# Interface variants of a minibinder against a cyanobacterial mRNA interferase

The target was an mRNA interferase from Cyanophyceae.

Target sequence: MMEKIGEQKMNNPKRGEVWLVQLDPTRGQEIKKTRPAVVISSNLFSSVSVRIIIPVAKWQSKFQNRPCMISIPKTDENSLDNDYAGNVLQVRSIANERFVKYLGQVSNPILEELLAGLIICIDYHVDS

Starting binder sequence: MSEEEREEIKELLKKIAEVLKEKGYVSLDVTEGEADVVADFAEEHGLTAEDVEEILEEVEAGKYKGAPMRNPRWTLMLLVMMRARRKKAEAAQ

The two are predicted to dock like this:
């Protein structure tokens, strides 16, 4: 018995994944802004059609000491075309249809730094 | 705070980062610039050198249980925030 293959699937971005995303509303000829982003939302909410992401910007040396900018070097695992920085001040919720292309994953230490940066930037109280 | 106390805090932060690295919680060394950033952060949160020494003692005793990161800056800033919160709670009693 052969199972038919080739069903259409909605994007299902998972925590730690890097995707190209459209961050601006799409209006006619305004579909040019895509940029990489890291998914940080819990997979417990994967049935909801939004994800929390941290977009990235091309790395600049001026970011080195900024607590909101986490270094994300280019690796084979994340398929980024340059070294980037995750800007936690630009955290946002986006609809799943804004996810254009899967690029790969960041390492767990990088994900933890993104989360730590976010906690620091929102002044969340962390009890030990 | 005095410049002397600020330098003491920076030295303590570097020691904390070394212990964190030895214990596997971070994989990079803290740079001088990063130590300056964390020292400013500690001052903004009202910590003294005694407060930062207590952080060092707690990390040495194995009380830190966070997930591994690369750069100690993030871990150090979280430790500062935790200490500052406890200090505020103790003063409010």

All structures and effects on binding were computed with a model, and none was measured.

## Helix 4 and its surroundings

Variant 1 combined the binder swaps E34D, A67F, L78F and R86K. A67 had rested against target E112 and L78 against target A116, I119 and I120, while E34 and R86 only grazed target N65 and S128, respectively. The set was predicted to impair binding severely, and no reliable complex was modelled. Either phenylalanine may have been too large for its site, but no single swap could be blamed.

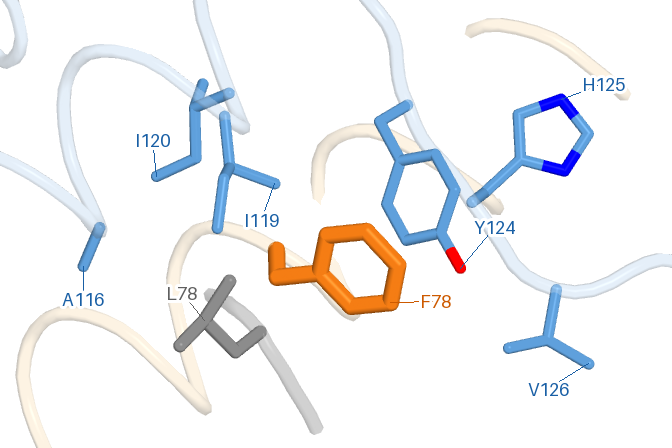
Binder swap L78F near target A116, I119 and I120, with the old side chain in gray, the new one in orange and target residues in blue. Here and below, any dashes link polar atoms that lie close in one sampled model; the text follows the consensus of the predictions, so the two can differ.

Variant 2 carried E34K, R73E, L78F and M81F. Besides the contacts of E34 and L78, this involved binder R73, which lay against target N65 and hydrogen-bonded to the backbone of Q64 and N65, and binder M81, which touched target I120 and D123. Binding was again predicted to be greatly impaired, with no dependable placement of the binder. Two rigid rings one helical turn apart may have crowded target I120, although the two charge reversals could also have contributed.

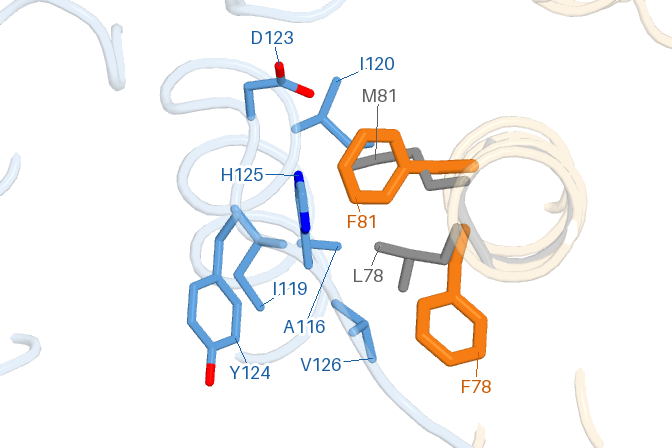
M81F and L78F, superimposed on the earlier pose, near target I119, I120 and D123.

Variant 3 was the single swap R85Y. The binder's arginine had formed a salt bridge with target D127 and had both packed against and hydrogen-bonded to target H125. Tyrosine was predicted to impair binding sharply. Without a trustworthy pose the cause was uncertain, but its large, stiff ring may have fitted poorly where a flexible chain had reached the target's C-terminal tail.

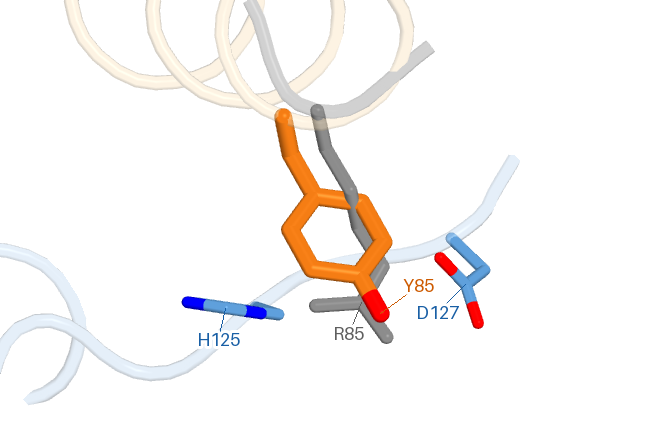
R85Y, superimposed on the earlier pose, beside target H125 and D127.

Variant 4 introduced R73M, replacing the binder arginine that hydrogen-bonded to the backbone of target Q64 and N65. It was predicted to improve binding greatly and became the current lead. Methionine kept the packing on N65 without those bonds. Binder V37 now reached target P67, and binder W74 gained a hydrogen bond to the P67 backbone and a contact with target A116, while losing target G117. A smaller, uncharged side chain probably let the neighbouring residues settle more favorably, outweighing the lost polar contacts.

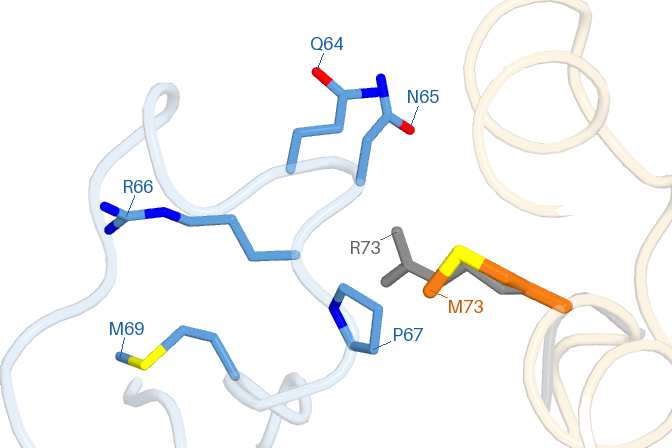
R73M beside target Q64, N65, R66 and P67.

## The central loop and the flanking helices

Variant 5 added V37L, M69L, R70K and N71T to the current lead. Binder V37 had touched target N65 and P67, and binder M69 target E112, E113 and A116. Binder R70 packed against target I110 and E113, formed a salt bridge with E113 and hydrogen-bonded to the backbone of target S71. The backbones of binder R70 and N71 also bonded to E113. The combination was predicted to impair binding heavily and gave no credible pose. Although each swap was fairly conservative, altering three consecutive loop residues may have disrupted the network around E113.

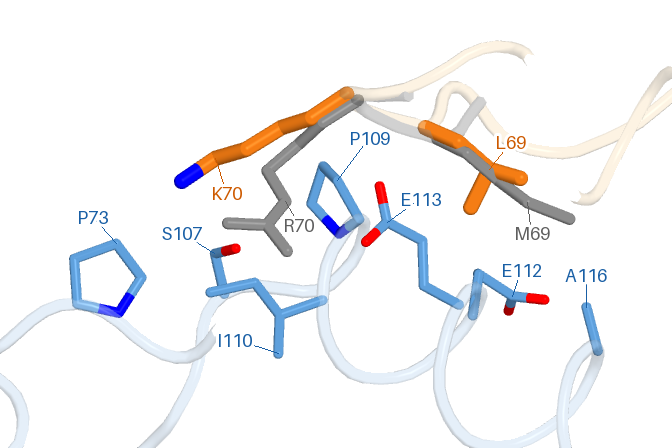
R70K and M69L, superimposed on the earlier pose, near target I110, E112, E113 and A116.

Variant 6 carried E34Q, at a binder glutamate that only brushed target N65. Predicted binding was essentially unchanged, and the swap was set aside. Glutamine formed a hydrogen bond to the backbone of target Q64, which its amide can donate and a carboxylate cannot. At the rim of the interface, such a bond may gain little over bonding to water.

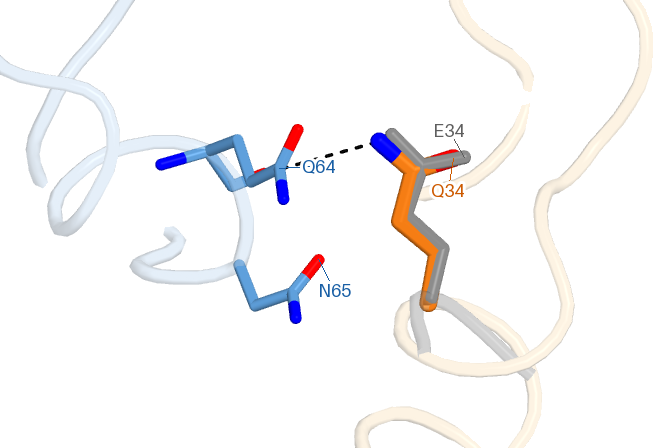
E34Q beside target Q64 and N65.

Variant 7 made the swap W74Y in helix 4. The binder's tryptophan had hydrogen-bonded to the backbone of target P67 and packed against target P67, I70, E113 and A116. The swap was predicted to improve binding, and this variant became the current lead. Tyrosine preserved all of these contacts and added target G117. Its narrower ring probably sat closer to the target helix, where glycine leaves a hollow, while still supplying a hydrogen-bond donor.

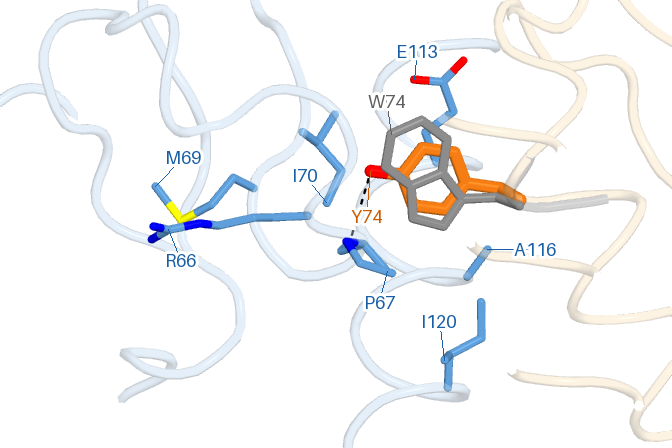
W74Y among target P67, I70, E113 and A116.

Variant 8 combined L28Q, D29P, V30L and E34Q. Binder residues 28 to 30 lay in a loop with no persistent target contact, and E34 grazed target N65. Together the swaps were predicted to improve binding, and all four entered the current lead. Q34 again bonded to the backbone of target Q64, while binder M81 gained target Y124 and binder M82 gained target S128. The altered loop still stayed clear of the target. Because E34Q alone had been neutral, the loop swaps may have acted indirectly through the binder's own conformation, but their individual effects were unresolved.

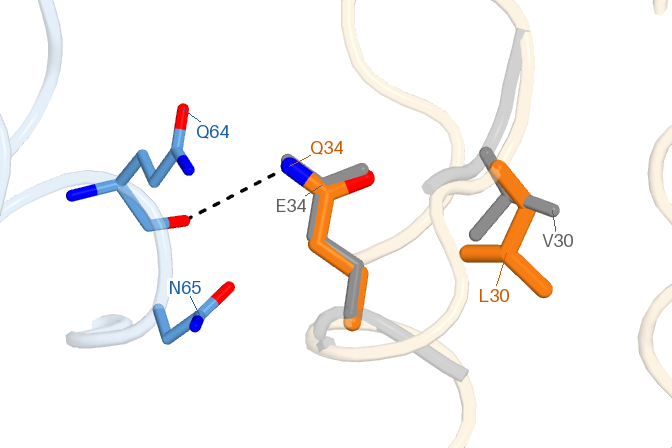
E34Q and V30L, shown with target Q64 and N65.

## Position 70 and the edges of the interface

Variant 9 carried R70M, replacing the binder arginine that engaged target S71, I110 and E113. A large impairment of binding was predicted. Methionine retained the packing on I110 and the main-chain bond to E113, but lost the salt bridge and the bond to S71. Binder M82 also parted from target S128. Unlike position 73, this site appeared to need arginine's polar tip.

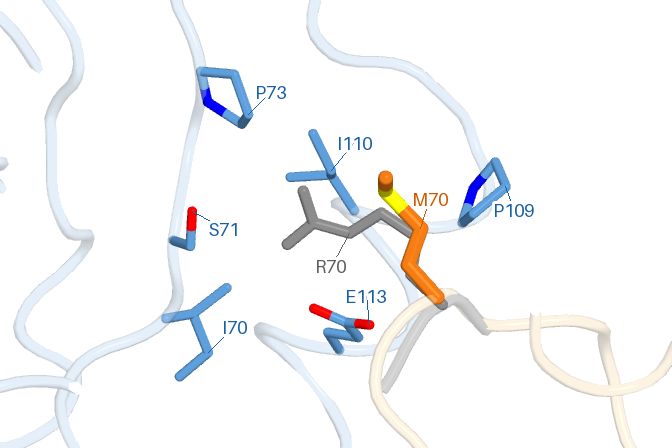
R70M near target S71, I110 and E113.

Variant 10 introduced R86Y at a binder residue in marginal contact with target S128. It was predicted to leave binding about the same and was not retained. Tyrosine made no lasting contact, suggesting that position 86 lay outside the working interface. The contact between binder M82 and S128 disappeared here too, so it probably mattered little.

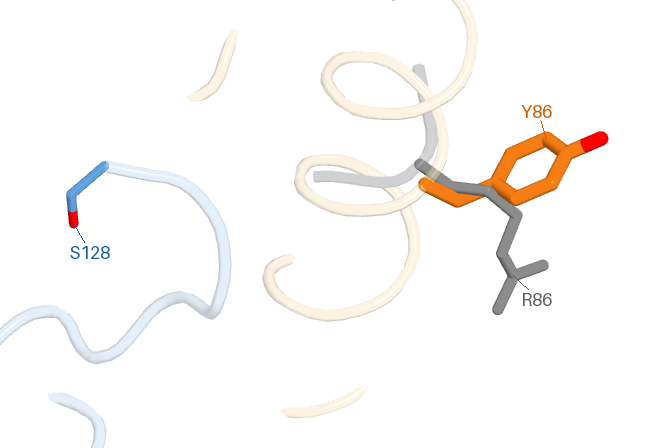
R86Y beside target S128.

Variant 11 placed V37Q in helix 2, where the binder's valine had packed against target N65 and P67. This swap was predicted to impair binding. Glutamine kept N65 but lost P67, and binder M82 left target S128. New packing of binder Q34 and M73 on N65 did not compensate. A compact nonpolar side chain likely suited the proline ring better than a longer polar one.

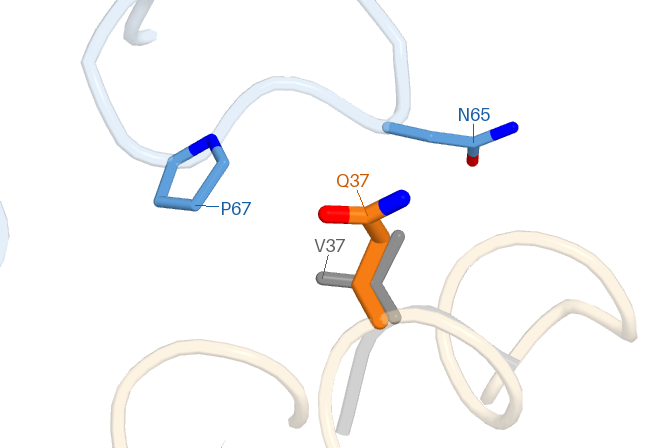
V37Q beside target N65 and P67.

Variant 12 combined A67L, R70H, M82I and R85K. In the current lead, binder A67 touched target E112, R70 engaged target S71, I110 and E113, and M82 touched target V126 and S128. Binder R85 by then only packed against target H125. The prediction was for impaired binding. L67 and K85 kept their partners, whereas I82 lost steady contact. H70 touched target P109 and, of the earlier interactions, preserved only the main-chain bond to E113. Given variant 9, losing R70 was a plausible cause, though the other swaps could have contributed.

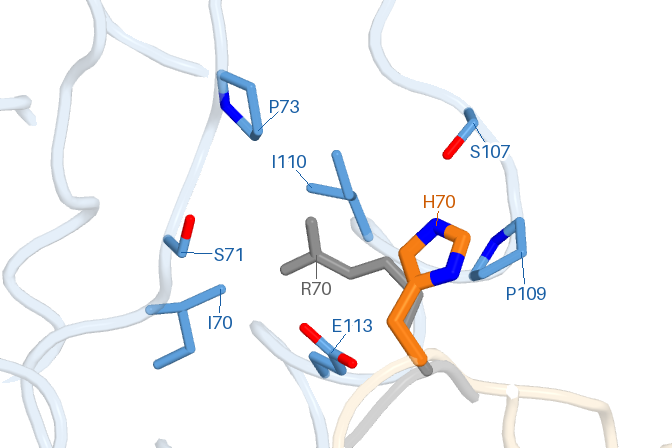
R70H near target S71, P109, I110 and E113.

Variant 13 carried only A67Y, at the binder alanine resting on target E112. Tyrosine was predicted to impair binding. It still touched E112 and nothing more, so the contacts offered no explanation. Both earlier variants that enlarged this residue had also fared poorly, albeit alongside other swaps, which hinted that the loop favored a small side chain.

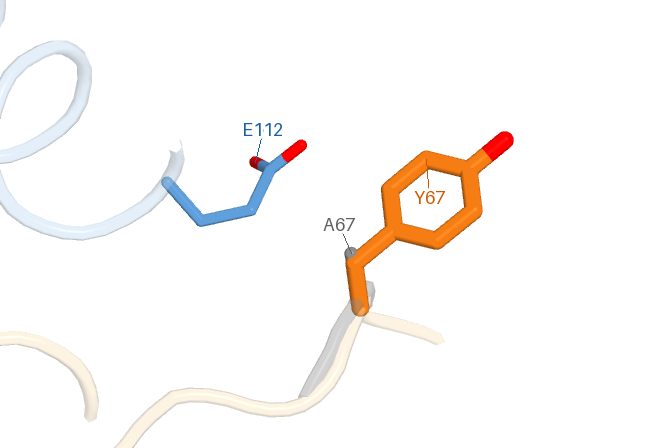
A67Y beside target E112.

Variant 14 made the swap R85H, at the binder arginine lying against target H125. Little change in binding was predicted, and the current lead stood. Histidine gave up H125 and only skimmed target D127, while binder M81 gained target I119 and M82 lost target S128. Arginine was thus dispensable in this design. The contrast with R85Y could reflect histidine's smaller ring, or the fact that R85 had already lost its salt bridge.

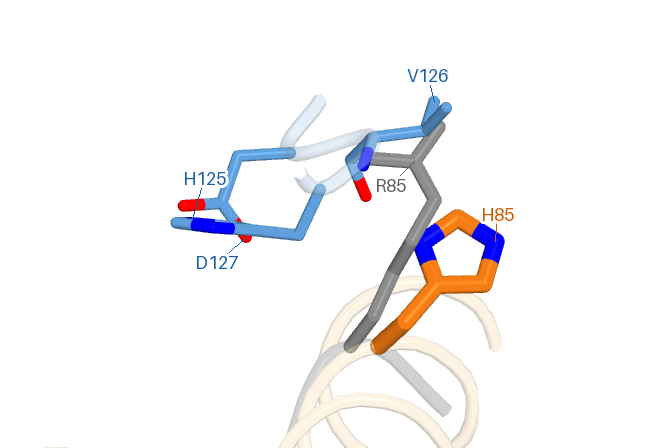
R85H near target H125, V126 and D127.

Variant 15 introduced R70F, removing the binder side chain that bridged target S71 and E113. It was predicted to impair binding, though less drastically than R70M. Phenylalanine packed against target P109 and I110 and kept the main-chain bond to E113, while binder M82 lost target S128. The broader nonpolar contact may have partly offset the missing salt bridge and S71 bond.

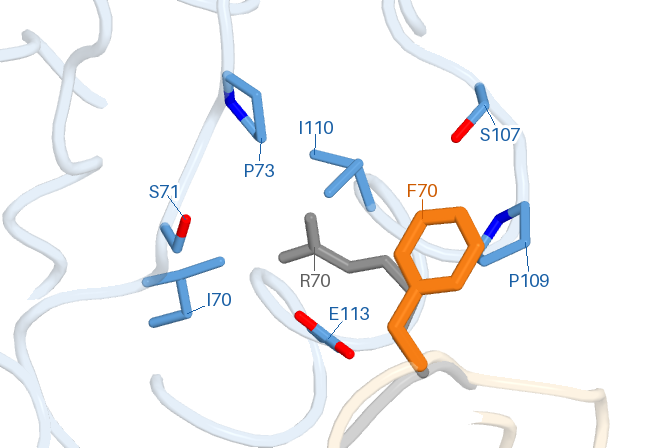
R70F near target S71, P109, I110 and E113.

Variant 16 applied Q34E, reverting the binder glutamine that bonded to the backbone of target Q64. Predicted binding hardly moved, and the current lead kept Q34. Glutamate lost the bond and again only grazed target N65. This agreed with variant 6 and supported assigning the gain in variant 8 to the group of swaps at positions 28 to 30.

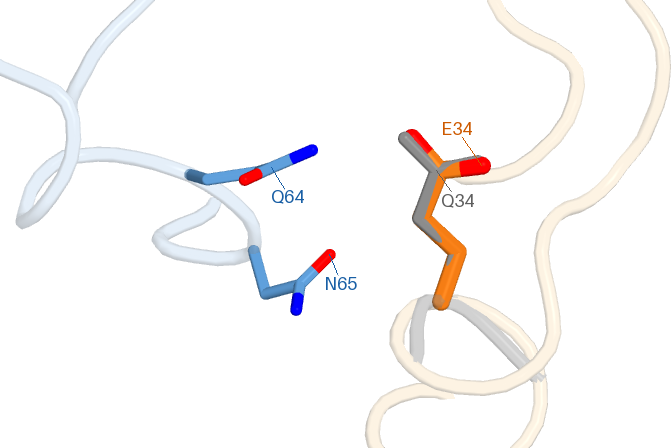
Q34E beside target Q64 and N65.

## What the target wants from a binder

The best design was variant 8, which carried L28Q, D29P, V30L, E34Q, R73M and W74Y. It was predicted to bind far better than the starting design, with a confidently modelled interface.

Final binder sequence: MSEEEREEIKELLKKIAEVLKEKGYVSQPLTEGQADVVADFAEEHGLTAEDVEEILEEVEAGKYKGAPMRNPMYTLMLLVMMRARRKKAEAAQ

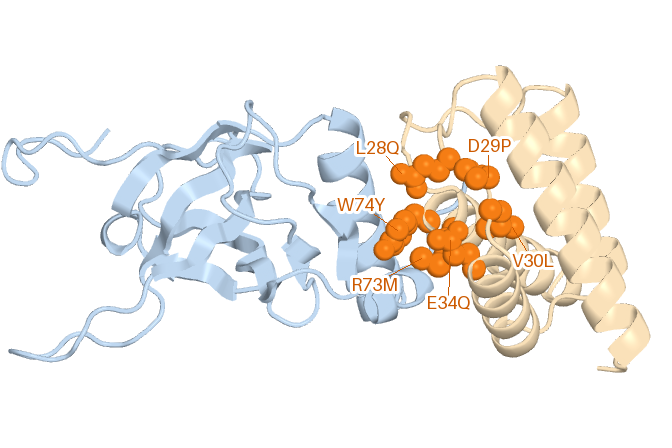
The whole final complex, with the target in pale blue, the binder in pale orange and side chains that differ from the start as orange spheres.

The predictions favored a polar anchor beside a largely nonpolar patch. The anchor was binder R70, which paired with target E113 and bonded to the S71 backbone, supported by main-chain bonds from binder positions 70 and 71 to E113. In the patch, tyrosine was preferred to tryptophan at binder position 74, where it covered target P67, I70, A116 and G117 and bonded to the P67 backbone. Binder F41, M77, L78 and M81 surrounded target I120, and binder M69 covered target A116, although none of these was varied alone.

Near target N65 and P67, the predictions favored uncharged, nonpolar side chains: valine at binder position 37 and methionine at 73, even though M73 had no steady contact in the final model. Binder Q28, P29 and L30 were favored as a group, and positions 34 and 86 tolerated the single swaps tried. The predictions argued against replacing R70, placing glutamine at 37, enlarging A67 or putting tyrosine at 85. Phenylalanine at 78 or 81 remained suspect, having appeared only in combinations with poor predicted binding.